Mutating an antibody against a helix-turn-helix regulator

The target is a helix-turn-helix transcriptional regulator from Rhodobacterales.

Target sequence: MGKNEQPLTEAIADCALISERELAMRWRCTTRTLQRWRAEDYGPHFLRLGGSIRYRLSDIVEYENRHRASPVSR

Starting antibody variable domains, numbered sequentially along each chain: VH: QVQLQQSGAELVRPGASVTLSCKASGYTYDDYAIHWVKQTPVHGLEWIGTIIMIFGSAAYNQKFKGKAILTAGKSSSTAYMELRSLTSEDSAVYYCTGPEDGEYYWGQGTLVTVSA VL: DVVMTQTPLSLPVSLGDQASISCRSSQSIVGSGGDTFLHWYLQKPGQSPNLLIYKVSNRASGVPDRFSGSGSGTDFTLKISRVEAEDLGVYFCSQRNQGEITFGGGTKLEIK

Computed backbone of the complex, before any changes:
Amino acid sequence: MGKNEQPLTEAIADCALISERELAMRWRCTTRTLQRWRAEDYGPHFLRLGGSIRYRLSDIVEYENRHRASPVSR
Amino acid sequence: QVQLQQSGAELVRPGASVTLSCKASGYTYDDYAIHWVKQTPVHGLEWIGTIIMIFGSAAYNQKFKGKAILTAGKSSSTAYMELRSLTSEDSAVYYCTGPEDGEYYWGQGTLVTVSA
Amino acid sequence: DVVMTQTPLSLPVSLGDQASISCRSSQSIVGSGGDTFLHWYLQKPGQSPNLLIYKVSNRASGVPDRFSGSGSGTDFTLKISRVEAEDLGVYFCSQRNQGEITFGGGTKLEIK
Repeated sequence: MGKNEQPLTEAIADCALISERELAMRWRCTTRTLQRWRAEDYGPHFLRLGGSIRYRLSDIVEYENRHRASPVSR
Repeated sequence: QVQLQQSGAELVRPGASVTLSCKASGYTYDDYAIHWVKQTPVHGLEWIGTIIMIFGSAAYNQKFKGKAILTAGKSSSTAYMELRSLTSEDSAVYYCTGPEDGEYYWGQGTLVTVSA
Repeated sequence: DVVMTQTPLSLPVSLGDQASISCRSSQSIVGSGGDTFLHWYLQKPGQSPNLLIYKVSNRASGVPDRFSGSGSGTDFTLKISRVEAEDLGVYFCSQRNQGEITFGGGTKLEIK
């Protein structure tokens, strides 16, 4: 992979907006889960463009970095 | 209707750890989050952290990183908070709270007293 | 960090009075979807906090219409049009932004 991968990746992320369905696929959850989280302001920043919900990849990654997994207790 | 039932009062010695629980019932879906809140007379209400039940993932107030560890028992619908290396400053009432359909529900609170 | 400042810290009233409680944020708390997650709670002695108002102005289920919330941006107000004995206690505002929660310092509503 080239040494310019980071600048190109960031440029693609700035131009490419992730759909609600694509984020649900990334996190292996439903779009209904994402809708409920937006209603409670829990989840990454999002954009409303012409009635559609879109996410910047950079906002998704920032959210993921702030939310790490904890050991599950039974 | 949502109910959050917390574990009972704890009397513990400095340097020990304690685990508090919050059992949730009445949620329509399993993707809810549980928030933990500390209450003292000096600092009022302070958010400790939030756990997402289905993922078991948690985000923390920086002040409480290293003090509190949040976990989830998904099959038991129970959120847990471990408080480590207890000092007198950890003496407080601890609440769990969370939303359902725009409403916020609170547990009854758990009193933790740290005494030599 | 968002700081929530409540005033007054203590609000003595006579029953039947109007009461007004202010909550001010150190920065705008409007979320990315345009909602403002500013909530008001009442904590009666010996009880946990109970929700009164959510998202600035919406009364929670079972809350009397003598309670009203208003405001925008950084300035928010809870009003009680006619104080009753059951309204006494400590009122808190809270905000949530990007998953982080902060609370106001509280306002004690008490009898003169």

All structures and outcomes here are computed predictions, and none has been measured experimentally.

The first trial, heavy-chain F55→R, is predicted to harm binding. The phenylalanine rests against target W37, whereas the arginine variant finds no reliable placement on the target. A flexible, charged side chain is probably a poor substitute for a ring beside tryptophan. The starting design stays.

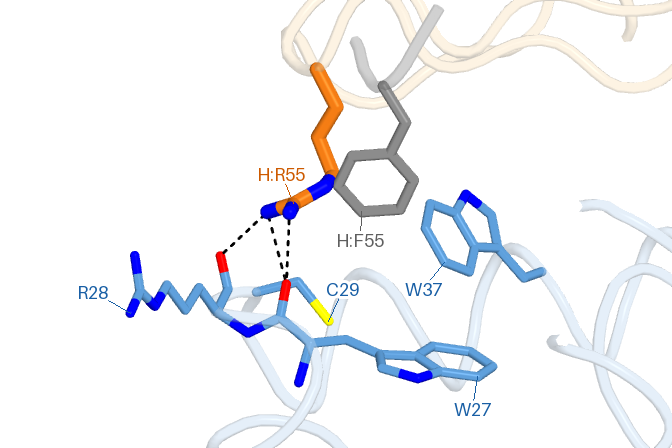
Heavy-chain F55→R near target W27, R28, C29 and W37, with the old side chain gray, the new one orange and target residues blue. Only one of the repeated predictions is pictured each time, with dashes for its possible hydrogen bonds; the description keeps to bonds found in a majority of the models.

Heavy-chain D31→Y yields a binder expected to grip much less firmly than the starting design. The aspartate packs against and hydrogen-bonds to target T33, forms a salt bridge with target R36, and makes a backbone hydrogen bond with target W37. With tyrosine, the binding arrangement becomes uncertain, plausibly because a bulky neutral ring cannot reproduce this compact polar network.

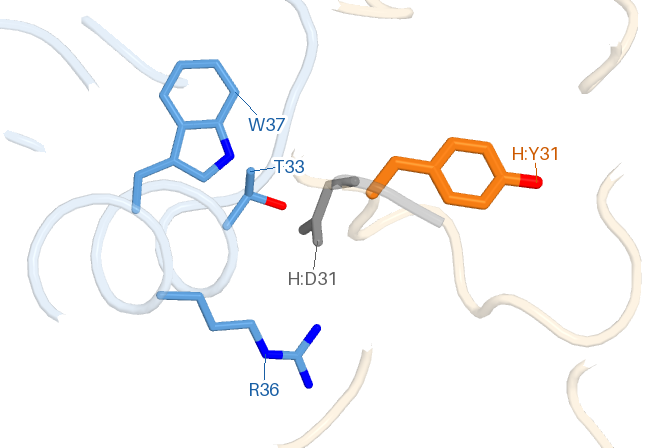
Heavy-chain D31→Y with target T33, R36 and W37.

Next is light-chain N97→D, and the prediction is enhanced binding. The asparagine only grazes target D41. Aspartate puts a like charge near that residue but hydrogen-bonds to target H45, while light-chain Q98 and G99 gain backbone hydrogen bonds to the backbone of target D41. These gains seem to outweigh the repulsion, and this becomes the best design so far.

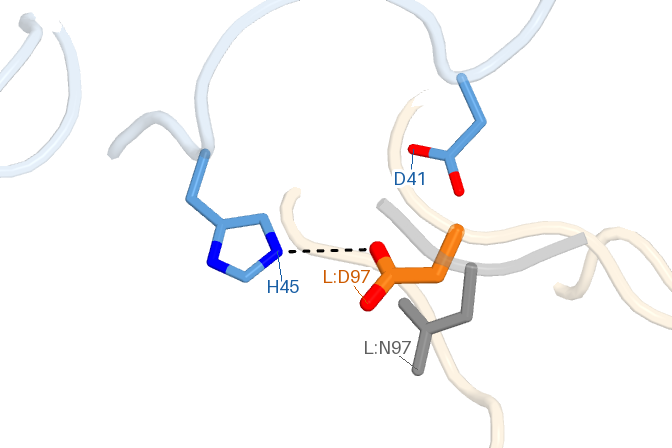
Light-chain N97→D with target D41 and H45.

For predicted binding, heavy-chain F55→I/light-chain G33→A is very harmful. The phenylalanine packs on target W37 and the glycine brushes target F46 and R48, but the variant has no dependable pose. Isoleucine keeps the hydrophobicity without the flat ring, and alanine restricts the backbone. Either could be responsible.

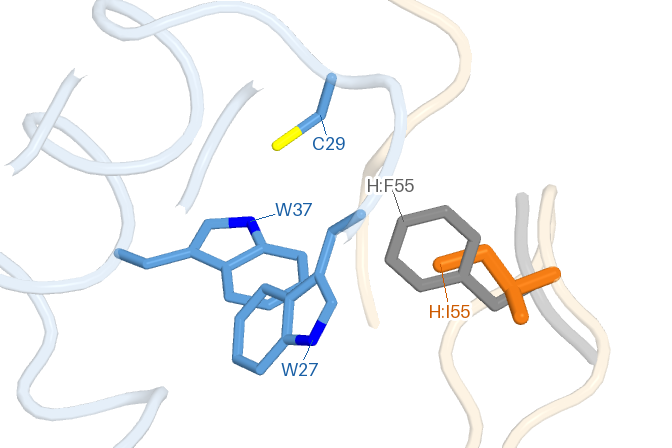
Heavy-chain F55→I, laid onto the earlier design's pose, with target W27, C29 and W37.

Heavy-chain A33→P gives a modelled grip about as firm as that of the best design so far. Proline packs on target Y42 as alanine does, although heavy-chain S57 loses its packing on target H67. Either small nonpolar residue apparently serves, and alanine is kept.

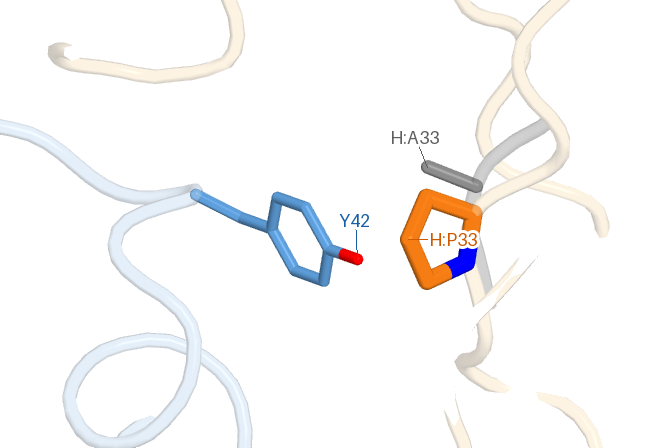
Heavy-chain A33→P beside target Y42.

With light-chain K55→Y, the prediction is sharply reduced binding. Lysine donates a hydrogen bond to the backbone of target A39, while the tyrosine variant cannot be placed with confidence. A slender, flexible amine may reach that backbone where a rigid ring cannot.

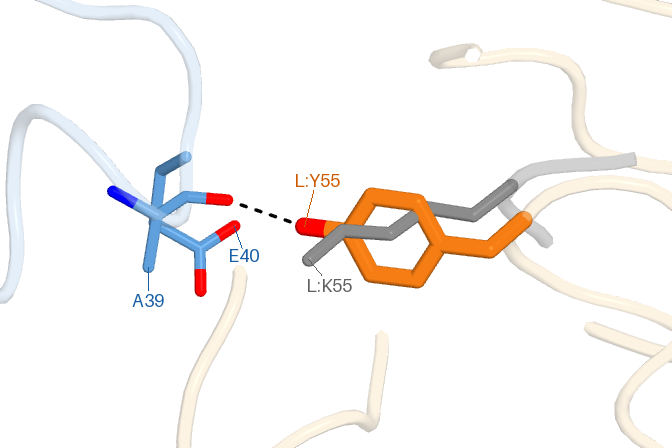
Light-chain K55→Y near target A39 and E40.

Heavy-chain A59→V is computed to be harmful. Both residues pack on target H67, and heavy-chain H35 gains a hydrogen bond to target Y42. However, hydrogen bonds disappear between heavy-chain G102 and target E40, and between light-chain D97 and target H45. The branched side chain may shift the antibody enough to disturb distant contacts.

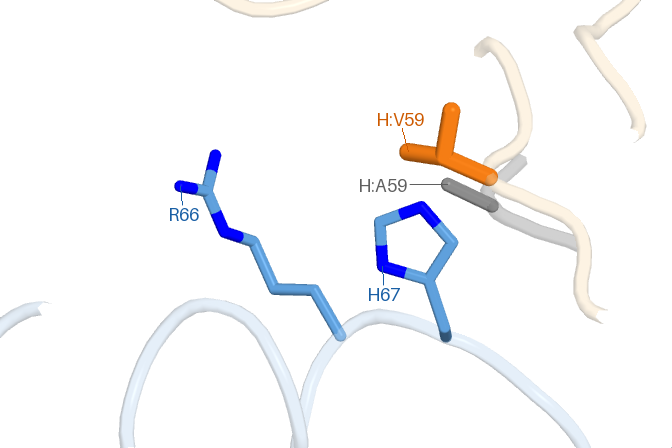
Heavy-chain A59→V with target R66 and H67.

Heavy-chain A58→S yields a binder predicted to hold about as firmly as the best design so far. Alanine shares a backbone-to-backbone hydrogen bond with target R68, whereas serine only skims target R66, H67 and R68. New packing of heavy-chain I69 on target V72 may compensate. The mutation is not carried forward.

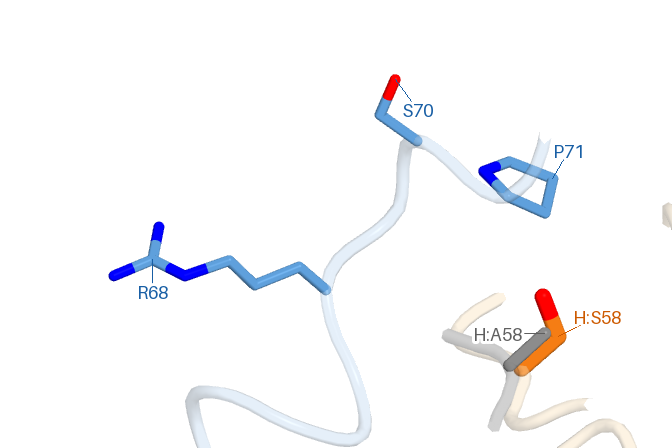
Heavy-chain A58→S with target R68, S70 and P71.

For heavy-chain Y29→F, the forecast is greatly reduced binding. Tyrosine packs on target R36, and removing just its hydroxyl leaves no trustworthy pose. Polarity may matter here, but the contacts do not explain so large an effect.

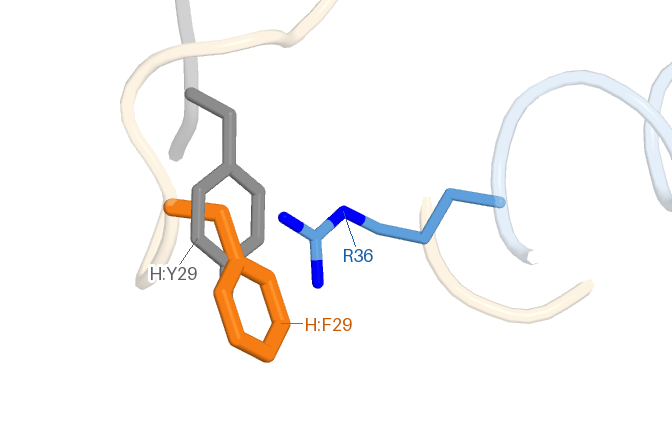
Heavy-chain Y29→F beside target R36.

Heavy-chain H35→L/light-chain R96→N is predicted to do severe harm. The histidine has only slight contact with target Y42, while the arginine hydrogen-bonds to the backbone of target E40. The variant's placement is unresolved. Losing a long, positive side chain beside an acidic stretch is a plausible cause, though the mutations cannot be separated.

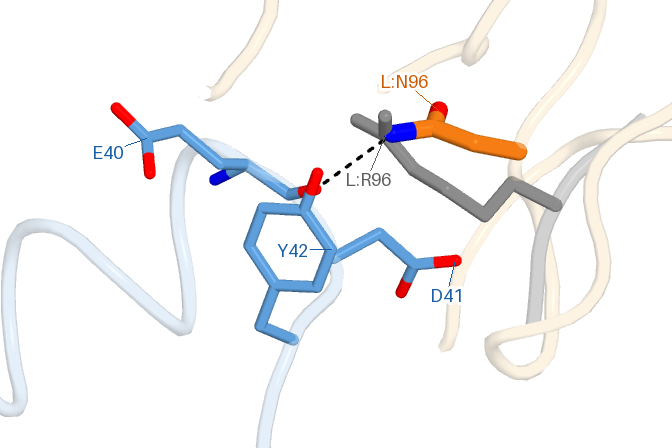
Light-chain R96→N with target E40, D41 and Y42.

Heavy-chain D31→L/light-chain G33→L gives a far looser expected grip than the best design so far. No convincing pose emerges. Leucine cannot supply the aspartate's side-chain bonds to target T33 and R36, and the other leucine adds bulk where glycine skirts target F46 and R48. Both may contribute.

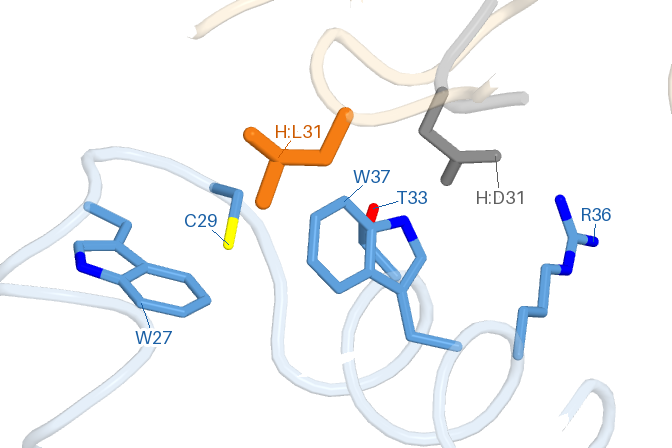
Heavy-chain D31→L with target W27, C29, T33, R36 and W37.

Light-chain G33→T is tried alone, and the prediction is reduced binding. Glycine's faint contact with target F46 and R48 gives way to an uncertain pose. Since the alanine and leucine variants also fare badly, albeit alongside other mutations, this loop may need glycine's small size or backbone freedom.

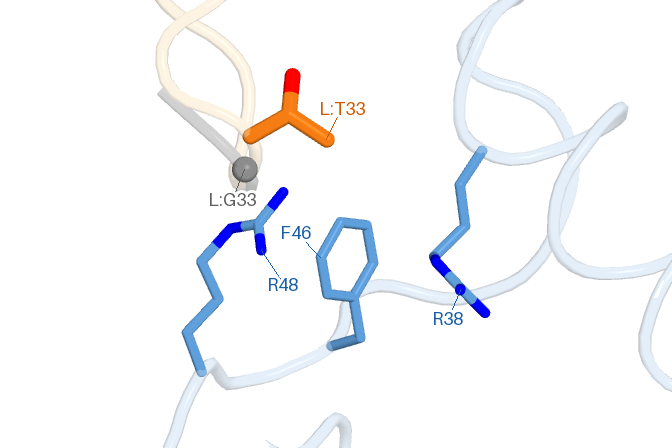
Light-chain G33→T near target R38, F46 and R48.

For modelled binding, heavy-chain Y29→R/D101→Y is roughly inconsequential. Arginine still packs on target R36, despite their like charges, and adds a salt bridge to target E40. The aspartate's marginal contact with target E40 is gone, and the new tyrosine finds no steady partner. Heavy-chain A33, S57 and G102 lose contacts with target Y42, H67 and E40, respectively. Gains and losses may cancel, and neither mutation is kept.

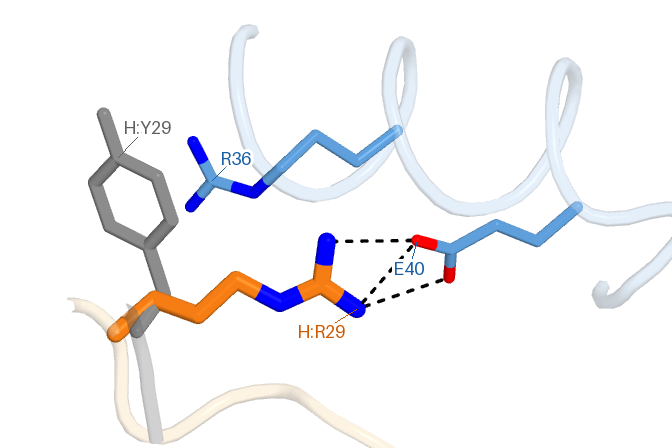
Heavy-chain Y29→R with target R36 and E40.

Heavy-chain A59→G yields a binder computed to grip less firmly than the best design so far. Alanine's packing on target H67 fades to a light touch on target R66 and H67, and heavy-chain S57 loses its packing too. The hydrogen bonds lost with valine vanish again. Alanine thus seems the best fit, between too much side chain and too little.

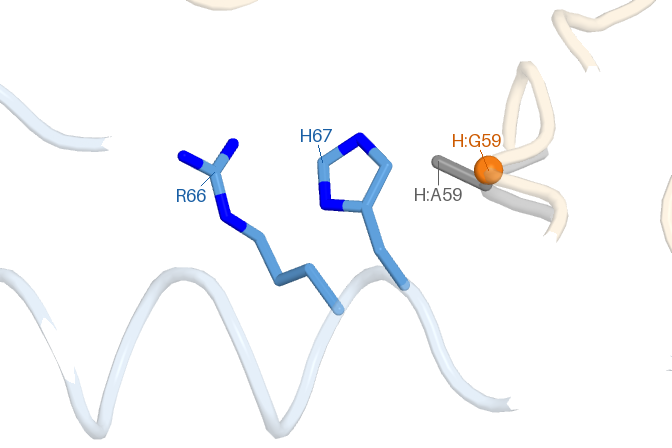
Heavy-chain A59→G with target R66 and H67.

The prediction for heavy-chain P99→V is enhanced binding. Proline packs on target E40 and Y42. Valine keeps the E40 contact, and light-chain Q98 gains a hydrogen bond to the backbone of target H45. Removing proline's ring may let the loop settle better, though the contacts say little about why. This is now the best design so far.

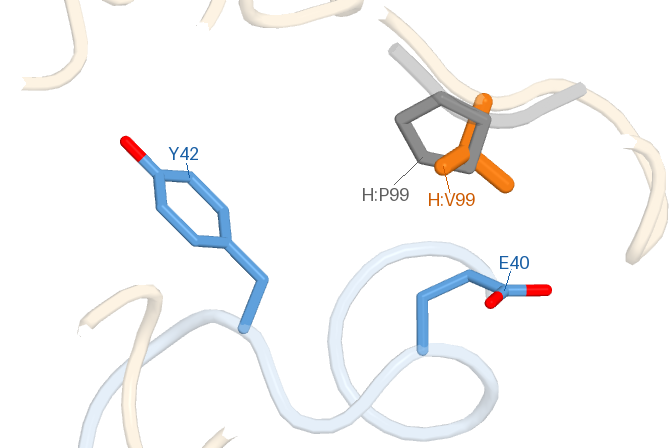
Heavy-chain P99→V with target E40 and Y42.

For predicted binding, heavy-chain H35→F/I52→L is highly beneficial. Phenylalanine packs on target Y42, where histidine has no steady contact. Leucine keeps isoleucine's packing on target W37 and H67 and also reaches target Y63. Light-chain D97 now packs on target H45, and light-chain Q98 on target P44 and Y63, while giving up its hydrogen bond to the H45 backbone. Closer nonpolar packing against this aromatic surface is the likely reason, but neither mutation can take the credit alone. Both are carried forward.

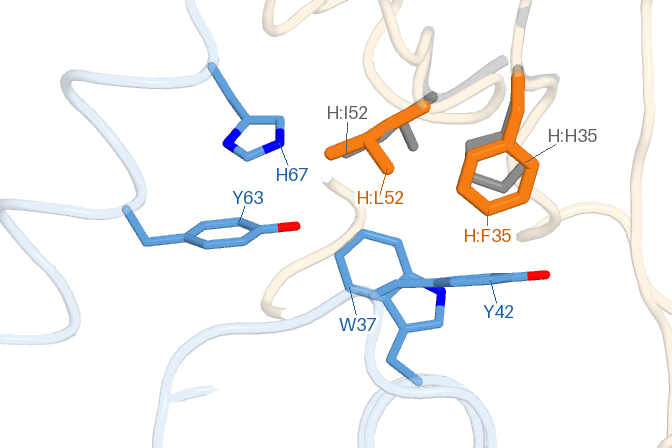
Heavy-chain H35→F/I52→L with target W37, Y42, Y63 and H67.

Heavy-chain D31→L/Y32→F gives a predicted grip far weaker than that of the best design so far. Leucine keeps no stable contact, forfeiting the aspartate's bonds to target T33, R36 and W37. Phenylalanine packs on those residues and on target Y42, which tyrosine only grazes. Heavy-chain S57 and light-chain Q98 gain hydrogen bonds to target H67 and R66, respectively, but the recently gained packing of light-chain D97 and Q98 is lost. As with the other replacements of heavy-chain D31, losing its polar network is the likeliest cause.

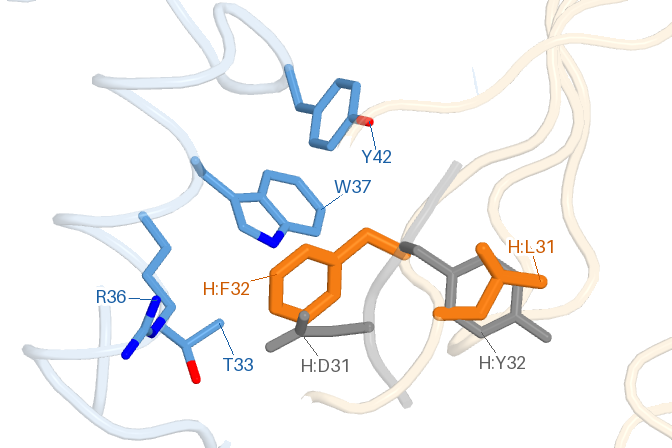
Heavy-chain D31→L/Y32→F with target T33, R36, W37 and Y42, the old binder laid onto the new pose.

The best design overall carries heavy-chain H35→F/I52→L/P99→V and light-chain N97→D. It is predicted to bind far better than the start, with a confidently modelled interface.

Final sequences: VH: QVQLQQSGAELVRPGASVTLSCKASGYTYDDYAIFWVKQTPVHGLEWIGTILMIFGSAAYNQKFKGKAILTAGKSSSTAYMELRSLTSEDSAVYYCTGVEDGEYYWGQGTLVTVSA VL: DVVMTQTPLSLPVSLGDQASISCRSSQSIVGSGGDTFLHWYLQKPGQSPNLLIYKVSNRASGVPDRFSGSGSGTDFTLKISRVEAEDLGVYFCSQRDQGEITFGGGTKLEIK

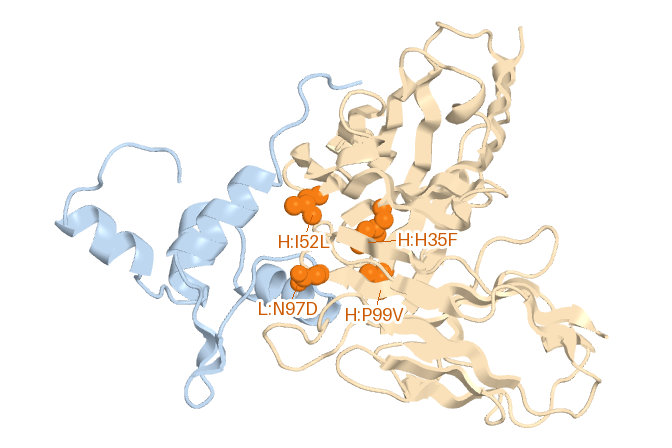
The final complex, with the target pale blue, the binder pale orange and side chains that differ from the start as orange spheres.

Against this target, the predictions favor hydrophobic packing flanked by polar anchors. Target W37, Y42, Y63 and H67 are best met by rings at heavy-chain 35 and 55, leucine at heavy-chain 52 and alanine at heavy-chain 59, with valine at heavy-chain 99 beside target E40 and Y42. Target T33 and R36 call for aspartate at heavy-chain 31, with tyrosine rather than phenylalanine at heavy-chain 29.

Along target A39 to H45, the predictions favor aspartate at light-chain 97 and long, positive residues at light-chain 55 and 96, although the lysine has no steady contact in the final model and the arginine is never changed alone. They argue against removing the charge at heavy-chain 31, losing the ring at heavy-chain 55, enlarging or shrinking heavy-chain A59, and adding a side chain to light-chain G33.